# Fitting a minibinder to a Rhizoctonia lectin domain

How can a helical protein cover a surface that mixes nonpolar groups with charges? This site, on a ricin B lectin domain-containing protein from Rhizoctonia solani, consists mostly of loops bearing prolines, valines, a phenylalanine and glutamates. A binder must bury the nonpolar groups while accommodating carboxylates that are costly to strip of water.

Target sequence: MSIEQGKYFIKSLGSESLWVGVGPVPPVYPPYPSPLRGVVDQIRDPITVTPVGGDNYTLKIGRTAIGHDEEGIVRLVHYGDQDVKWAIDRGNGEGQFRIKIPNSDKYWTHSGEAFEPIRLEGANGEKTQLWKFESVN

Starting binder, 69 residues: NMETKEELRERLEIELNIAITYFIGFLAEAIIYAAKGGKENEKEAKRKMRKAETMKEWAILNIEALKKL

Predicted starting complex, target first:
């Protein structure tokens, strides 16, 4: 099952109530490459998902791409690589997905605690690496 | 793509409320862990206090942004 182009709220299945967002931090200048975190639904961010071939996608909040740093934190990328790609494939159940760096063992992983960053970790077979995509119309 | 001044005010107020709510929640948890005592509870108390301090910081930033509207 593939994900159609559109805007989605992405939910962590490792928690009962956390979604992907940058948290309650107002924009600053120059833009800070904010980590993506598990946040409560009132401040979750809509994420534009665009297929780019195979099981690969680009992910954006607004016009800002989602990428990662050298330490494995998933974060906004304000300058540079327009070809940041994510592999999104089917998880263990209906509507469940995993998100990783293509051709790698580096998966989006969230601890389940509010406001913790999403980290890239090796496959662990746990719900901390499972995500659900809910369309924003 | 640009939100209106009213939309921005509403978003900042929601973000401020969330930051304050979790500041209070993490602070309360830190106090509870500290009151239990012992090495593991003191570690957890310190961890929760750091989270509370982060929420406080974010609340202050939202207040400053609201003051500029």
């Amino acid at each position: 099952m593939s994900i159609e182009q559109g805007k989605y709220f992405i939910k962590s299945l490792g928690s009962e109530s956390l979604w992907v967002g940058v948290g309650p931090v107002p924009p600053v200048y120059p833009p800070y490459p904010s980590p993506l975190r598990g946040v409560v639904d009132q401040i979750r961010d809509p994420i534009t998902v665009t297929p780019v071939g195979g099981d690969n996608y680009t992910l954006k909040i607004g016009r800002t791409a989602i990428g990662h740093d050298e330490e494995g934190i998933v974060r906004l990328v304000h300058y540079g690589d327009q070809d940041v790609k994510w592999a999104i494939d089917r998880g263990n159940g209906e509507g469940q997905f995993r998100i990783k760096i293509p051709n790698s063992d580096k998966y989006w992983t969230h601890s389940g605690e509010a406001f913790e960053p999403i980290r890239l970790e090796g496959a662990n077979g746990e719900k901390t690496q499972l995500w659900k995509f809910e369309s924003v119309n | 793509n640009m939100e209106t001044k009213e939309e921005l005010r509403e978003r900042l107020e929601i973000e401020l409320n969330i930051a304050i709510t979790y500041f209070i929640g993490f602070l309360a948890e830190a106090i509870i862990y500290a009151a239990k005592g012992g090495k593991e509870n003191e570690k957890e108390a310190k961890r929760k206090m750091r989270k509370a301090e982060t929420m406080k910081e974010w609340a202050i930033l939202n207040i400053e942004a609201l003051k500029k509207l």

Every structure and binding effect here comes from computation, not experiment. Each variant is built from and compared with the reference, the best design so far.

## Variant 1

Would you call the binder mutations Glu10 to Lys, Lys51 to Leu and Glu53 to Lys a gain or a loss? Seemingly neither: predicted binding is about the same.

Positions 10 and 53 make no lasting target contact before or after. Lys51, on helix 2, forms salt bridges with target Glu113 and Glu116 and a hydrogen bond to the Ala114 backbone. Leucine instead rests against both glutamates and Phe115, while binder Glu29 comes near the like-charged Glu113. Nonpolar contact may offset the lost polar bonds. The starting design remains the reference.

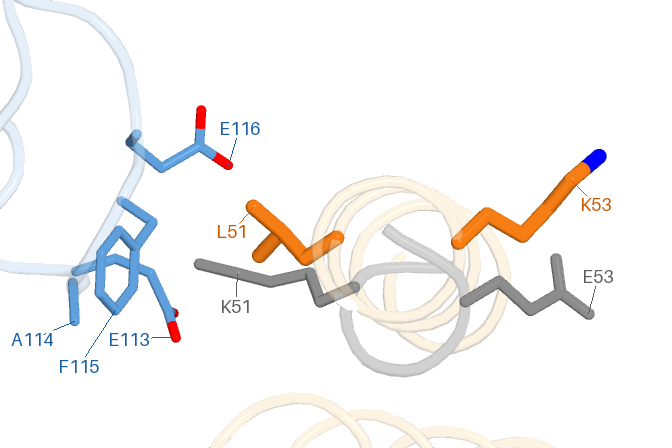
Lys51 to Leu and Glu53 to Lys, with old side chains gray, new ones orange, and target Glu113, Ala114, Phe115 and Glu116 blue. Only one of the repeated predictions is pictured each time, with dashes for its possible hydrogen bonds; the text goes by what most predictions agree on, which may be fewer bonds.

## Variant 2

Does Leu12 to Met help, hurt or make no difference? It is predicted to be neutral.

Leu12, on helix 1, only grazes target Pro26, and methionine finds no consistent partner, so there is probably little to lose. Leucine stays.

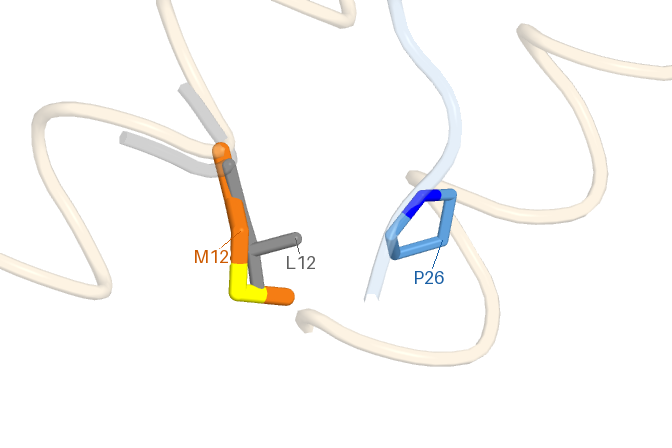
Leu12 to Met, with target Pro26.

## Variant 3

How does Trp58 to Glu affect the favourability of binding? In the prediction, it falls sharply.

Trp58, on helix 2, lies against target Pro24, Val25, Arg37 and Phe115. With glutamate, no reliable complex emerges. A small, charged side chain presumably cannot replace the broad indole ring on this largely nonpolar patch.

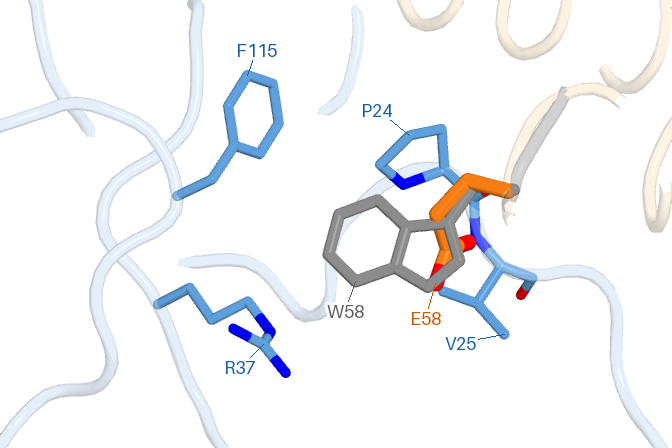
Trp58 to Glu, overlaid on the reference pose with target Pro24, Val25, Arg37 and Phe115.

## Variant 4

Is Leu61 to Tyr tolerated without loss of affinity? Yes, and predicted affinity even improves.

Leu61, on helix 2, touches only target Pro26, whereas tyrosine spans Val25, Pro26 and Pro27. Aromatic faces pair well with proline rings, which plausibly explains the gain. Binder Thr54 and Met55 also pick up contact with target Pro24, and Trp58 with Gly23. This variant becomes the reference.

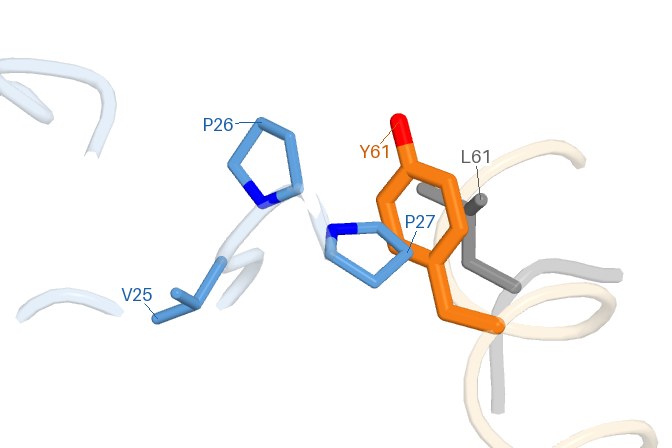
Leu61 to Tyr, with target Val25, Pro26 and Pro27.

## Variant 5

With Arg47 to Met, is binding increased, decreased or unchanged? It is predicted to be greatly decreased.

In the reference, Arg47 on helix 2 forms salt bridges with target Glu113 and Glu116. Methionine holds no target contact, and the binder settles in a different pose. The charge pairing likely helps set its orientation.

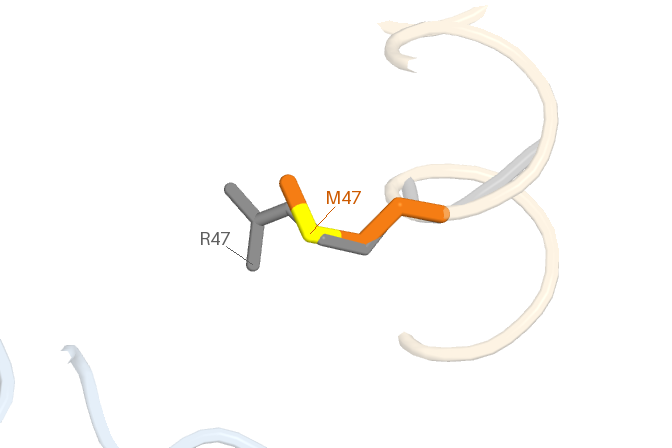
Arg47 to Met, with the old binder overlaid on the new pose and no target residue near enough to draw.

## Variant 6

Suppose you are considering ordering a variant with Tyr22 to His, Lys51 to Ala and Thr54 to Ala. Should it bind better or worse than the reference? Far worse, by prediction.

Tyr22, on helix 1, covers target Val40, Ala114 and Phe115. Lys51 engages the glutamate-bearing loop, and Thr54 touches Pro24. All three side chains shrink, and the binder cannot be placed with confidence. Lost packing is a plausible cause, but the blame cannot be divided.

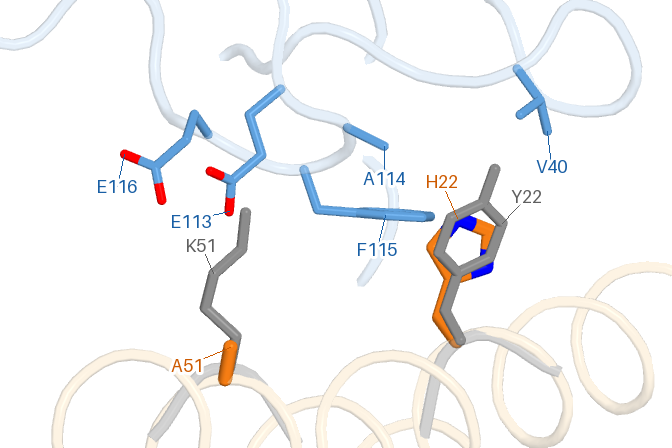
Lys51 to Ala and Tyr22 to His, overlaid on the reference pose with target Val40 and Glu113 through Glu116.

## Variant 7

In your view, are Ile14 to Gln, Tyr22 to Asn and Thr54 to Phe together a gain or a loss? Seemingly a large loss in computed binding.

Ile14, on helix 1, only brushes target Gln42 and Ile43. Asparagine removes the Tyr22 ring from Val40 and Phe115, while phenylalanine adds bulk beside Pro24. Either change might spoil the fit, but with no dependable pose and several mutations, the cause stays open.

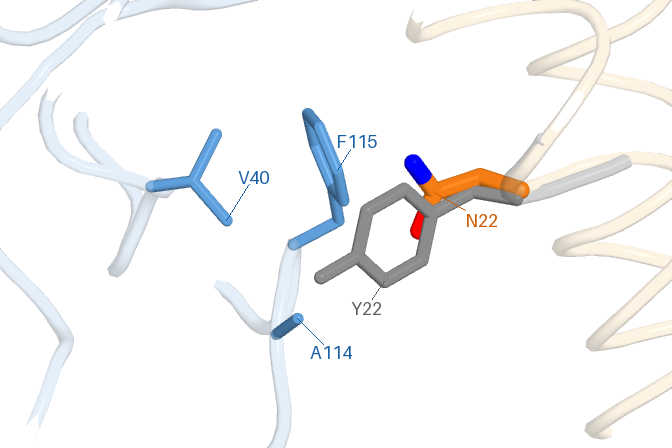
Tyr22 to Asn, overlaid on the reference pose with target Val40, Ala114 and Phe115.

## Variant 8

How would you rate Ile14 to Glu, Arg47 to Gln and Lys51 to Tyr: helpful, harmful or neutral? They hurt predicted binding badly.

Both positive charges that pair with target Glu113 and Glu116 from positions 47 and 51 disappear, and an acid replaces the marginal Ile14 contact. No convincing complex forms. Losing the arginine fits variant 5, though its share is not isolated here.

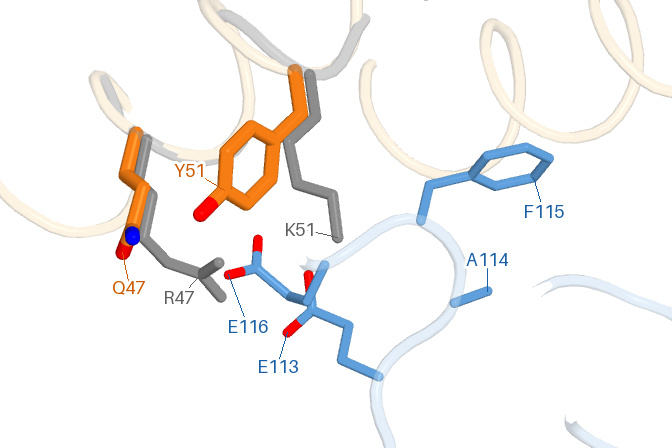
Lys51 to Tyr and Arg47 to Gln, overlaid on the reference pose with target Glu113 through Glu116.

## Variant 9

What does Arg47 to His do to the thermodynamics of binding? Binding is computed to become much less favourable.

The salt bridges to target Glu113 and Glu116 give way to glancing contact. Histidine is shorter than arginine and mostly uncharged at neutral pH. Like the methionine and glutamine variants, this suggests a need for both reach and positive charge.

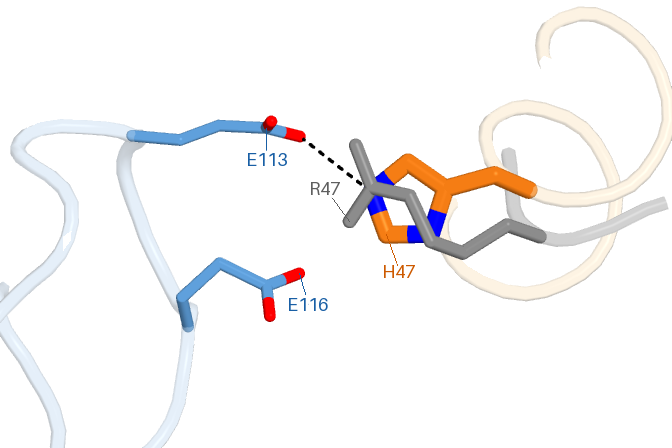
Arg47 to His, with target Glu113 and Glu116.

## Variant 10

Can the binder take Lys51 to Tyr without losing affinity? No, predicted affinity drops steeply.

Lysine bonds to target Glu113, Glu116 and the Ala114 backbone and leans on Phe115. Tyrosine yields no trustworthy pose. Since variant 1 tolerates leucine here, lost charge alone is an unlikely explanation. The rigid ring may be too bulky.

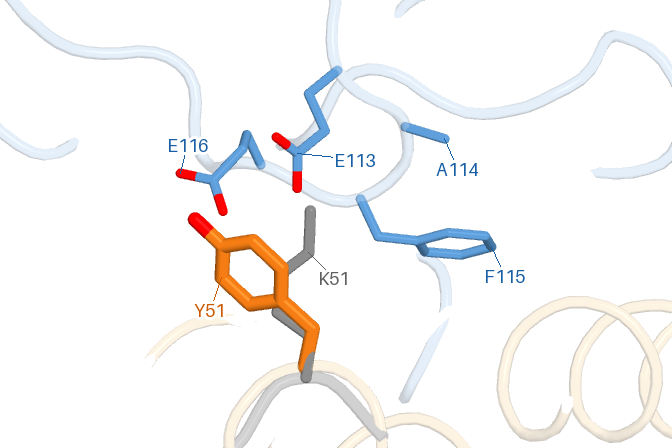
Lys51 to Tyr, overlaid on the reference pose with target Glu113 through Glu116.

## Variant 11

Do Lys48 to Tyr, Met55 to Leu and Tyr61 to Arg increase binding, decrease it or leave it unchanged? They decrease modelled binding greatly.

Along helix 2, position 48 trades its salt bridge with target Glu113 for a faint touch. Leu55 keeps Phe115 but loses Pro24. Arg61 hydrogen-bonds to the Val25 backbone and touches Pro27, but no longer covers Pro26. Binder Lys51 also stops packing against Phe115 and Glu116. Any of these losses could contribute.

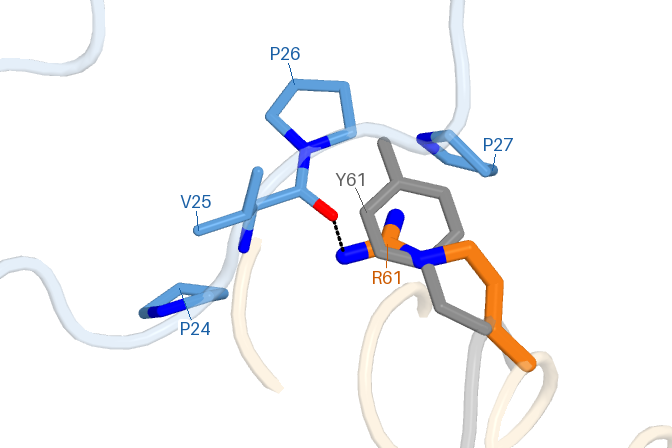
Tyr61 to Arg, with target Pro24, Val25, Pro26 and Pro27.

## Variant 12

If you ordered the Thr54 to Trp variant, should you expect better or worse binding? Much worse, according to the prediction.

On helix 2, threonine touches only target Pro24, while tryptophan also reaches Arg37 and Phe115. However, binder Ile18 loses Ile43 and Phe115, and Met55 loses Pro24. The large ring appears to gain its contacts at the expense of the surrounding fit.

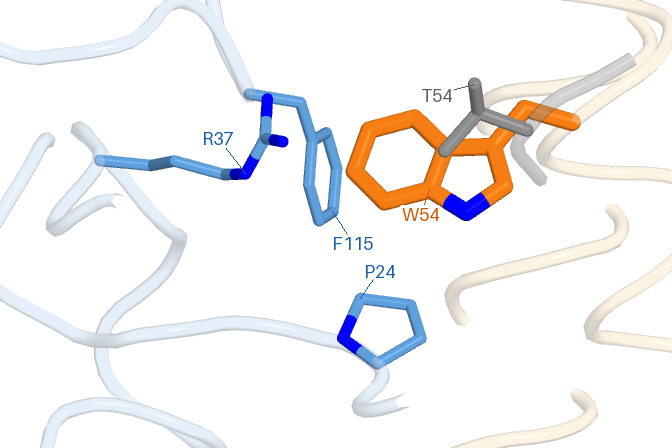
Thr54 to Trp, with target Pro24, Arg37 and Phe115.

## Variant 13

Would you judge Met55 to Trp a gain or a loss? Apparently a large loss in predicted binding.

Met55 sits against target Pro24 and Phe115. With tryptophan, the binder has no credible placement, perhaps because a space that suits a flexible chain cannot hold a rigid double ring.

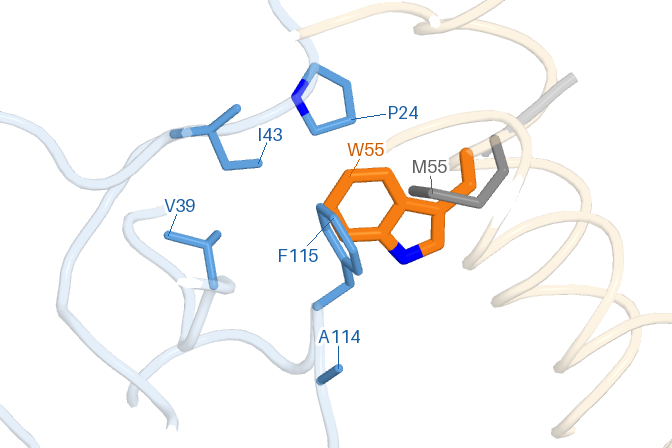
Met55 to Trp, overlaid on the reference pose with target Pro24, Val39, Ile43, Ala114 and Phe115.

## Variant 14

Do Lys51 to Met, Thr54 to Glu and Trp58 to Glu help, hurt or change nothing? They are predicted to hurt severely.

The lysine's salt bridges are forfeited, and two acids replace side chains that contact target Pro24. Trp58 also covers Gly23, Ile43 and Phe115 in the reference. No pose is well supported. Trp58 to Glu alone has this effect in variant 3, so little can be concluded about the other two mutations.

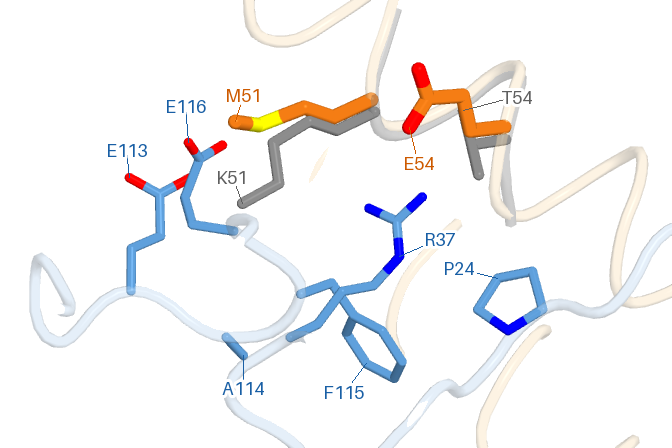
Lys51 to Met and Thr54 to Glu, overlaid on the reference pose with target Pro24, Arg37 and Glu113 through Glu116.

## Variant 15

How does the favourability of binding respond to Ile18 to Trp? The computed value goes far down.

Ile18, on helix 1, nestles against target Val40, Gln42, Ile43 and Phe115. Tryptophan meets Arg37 and Phe115 instead, in an altered pose. It is probably too large for the original arrangement.

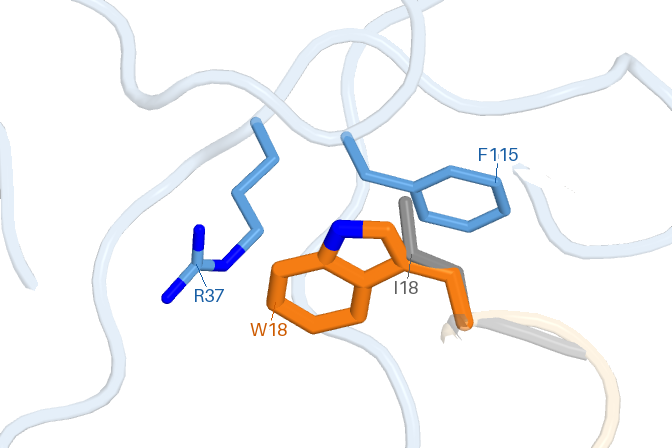
Ile18 to Trp, with the old binder overlaid on the new pose beside target Arg37 and Phe115.

## Variant 16

Are Ile14 to Leu, Ile31 to Lys and Lys51 to Leu tolerated with affinity intact? Yes, and affinity is predicted to rise.

Leu14 packs against target Gln42, which isoleucine only skims. Position 31 stays clear of the target. Leu51 gives up lysine's polar bonds but keeps contact with Phe115 and Glu116. Binder Phe26 gains contact with target Glu113, although Glu29 approaches that same acid and Ile18 loses Ile43. Better nonpolar packing may explain the gain, but no single mutation can be credited. All three are kept.

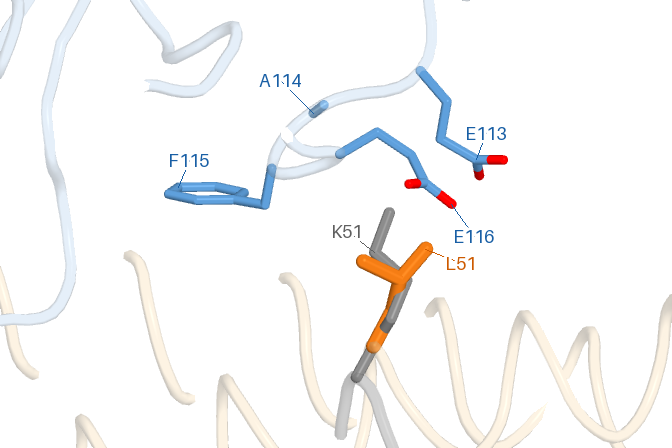
Lys51 to Leu, with target Glu113 through Glu116.

## What this target wants from a binder

The best design is variant 16, which adds Leu14, Lys31, Leu51 and Tyr61 to the starting scaffold. It has a confidently modelled interface and is predicted to bind far better than the start.

Final binder: NMETKEELRERLELELNIAITYFIGFLAEAKIYAAKGGKENEKEAKRKMRLAETMKEWAIYNIEALKKL

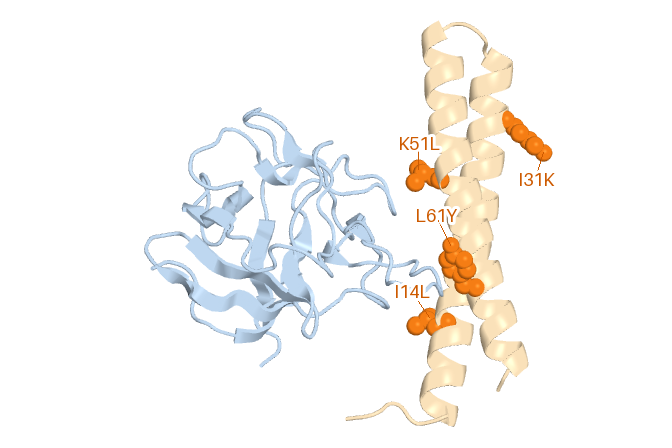
The final complex, with the target pale blue, the binder pale orange and side chains that differ from the start as orange spheres.

The predictions favor aromatic rings along the target's proline-rich loop: binder Trp58 against Pro24 and nearby Phe115, and Tyr61 across Val25 to Pro27. They also favor a long, positive side chain at position 47, where arginine pairs with target Glu113 and Glu116. Binder Tyr22, against Val40 and Phe115, and Lys48, paired with Glu113, look worth keeping, though both are changed only alongside other residues.

Elsewhere, the predictions favor modest size: Ile18, Thr54, Met55 and either leucine or lysine at 51, with Leu14 at the edge against target Gln42. Avoid tryptophan at 18, 54 or 55, tyrosine at 51, glutamate at 58 and loss of the charge at 47. An aromatic ring appears to help where it covers more of the loop without disturbing the contacts around it.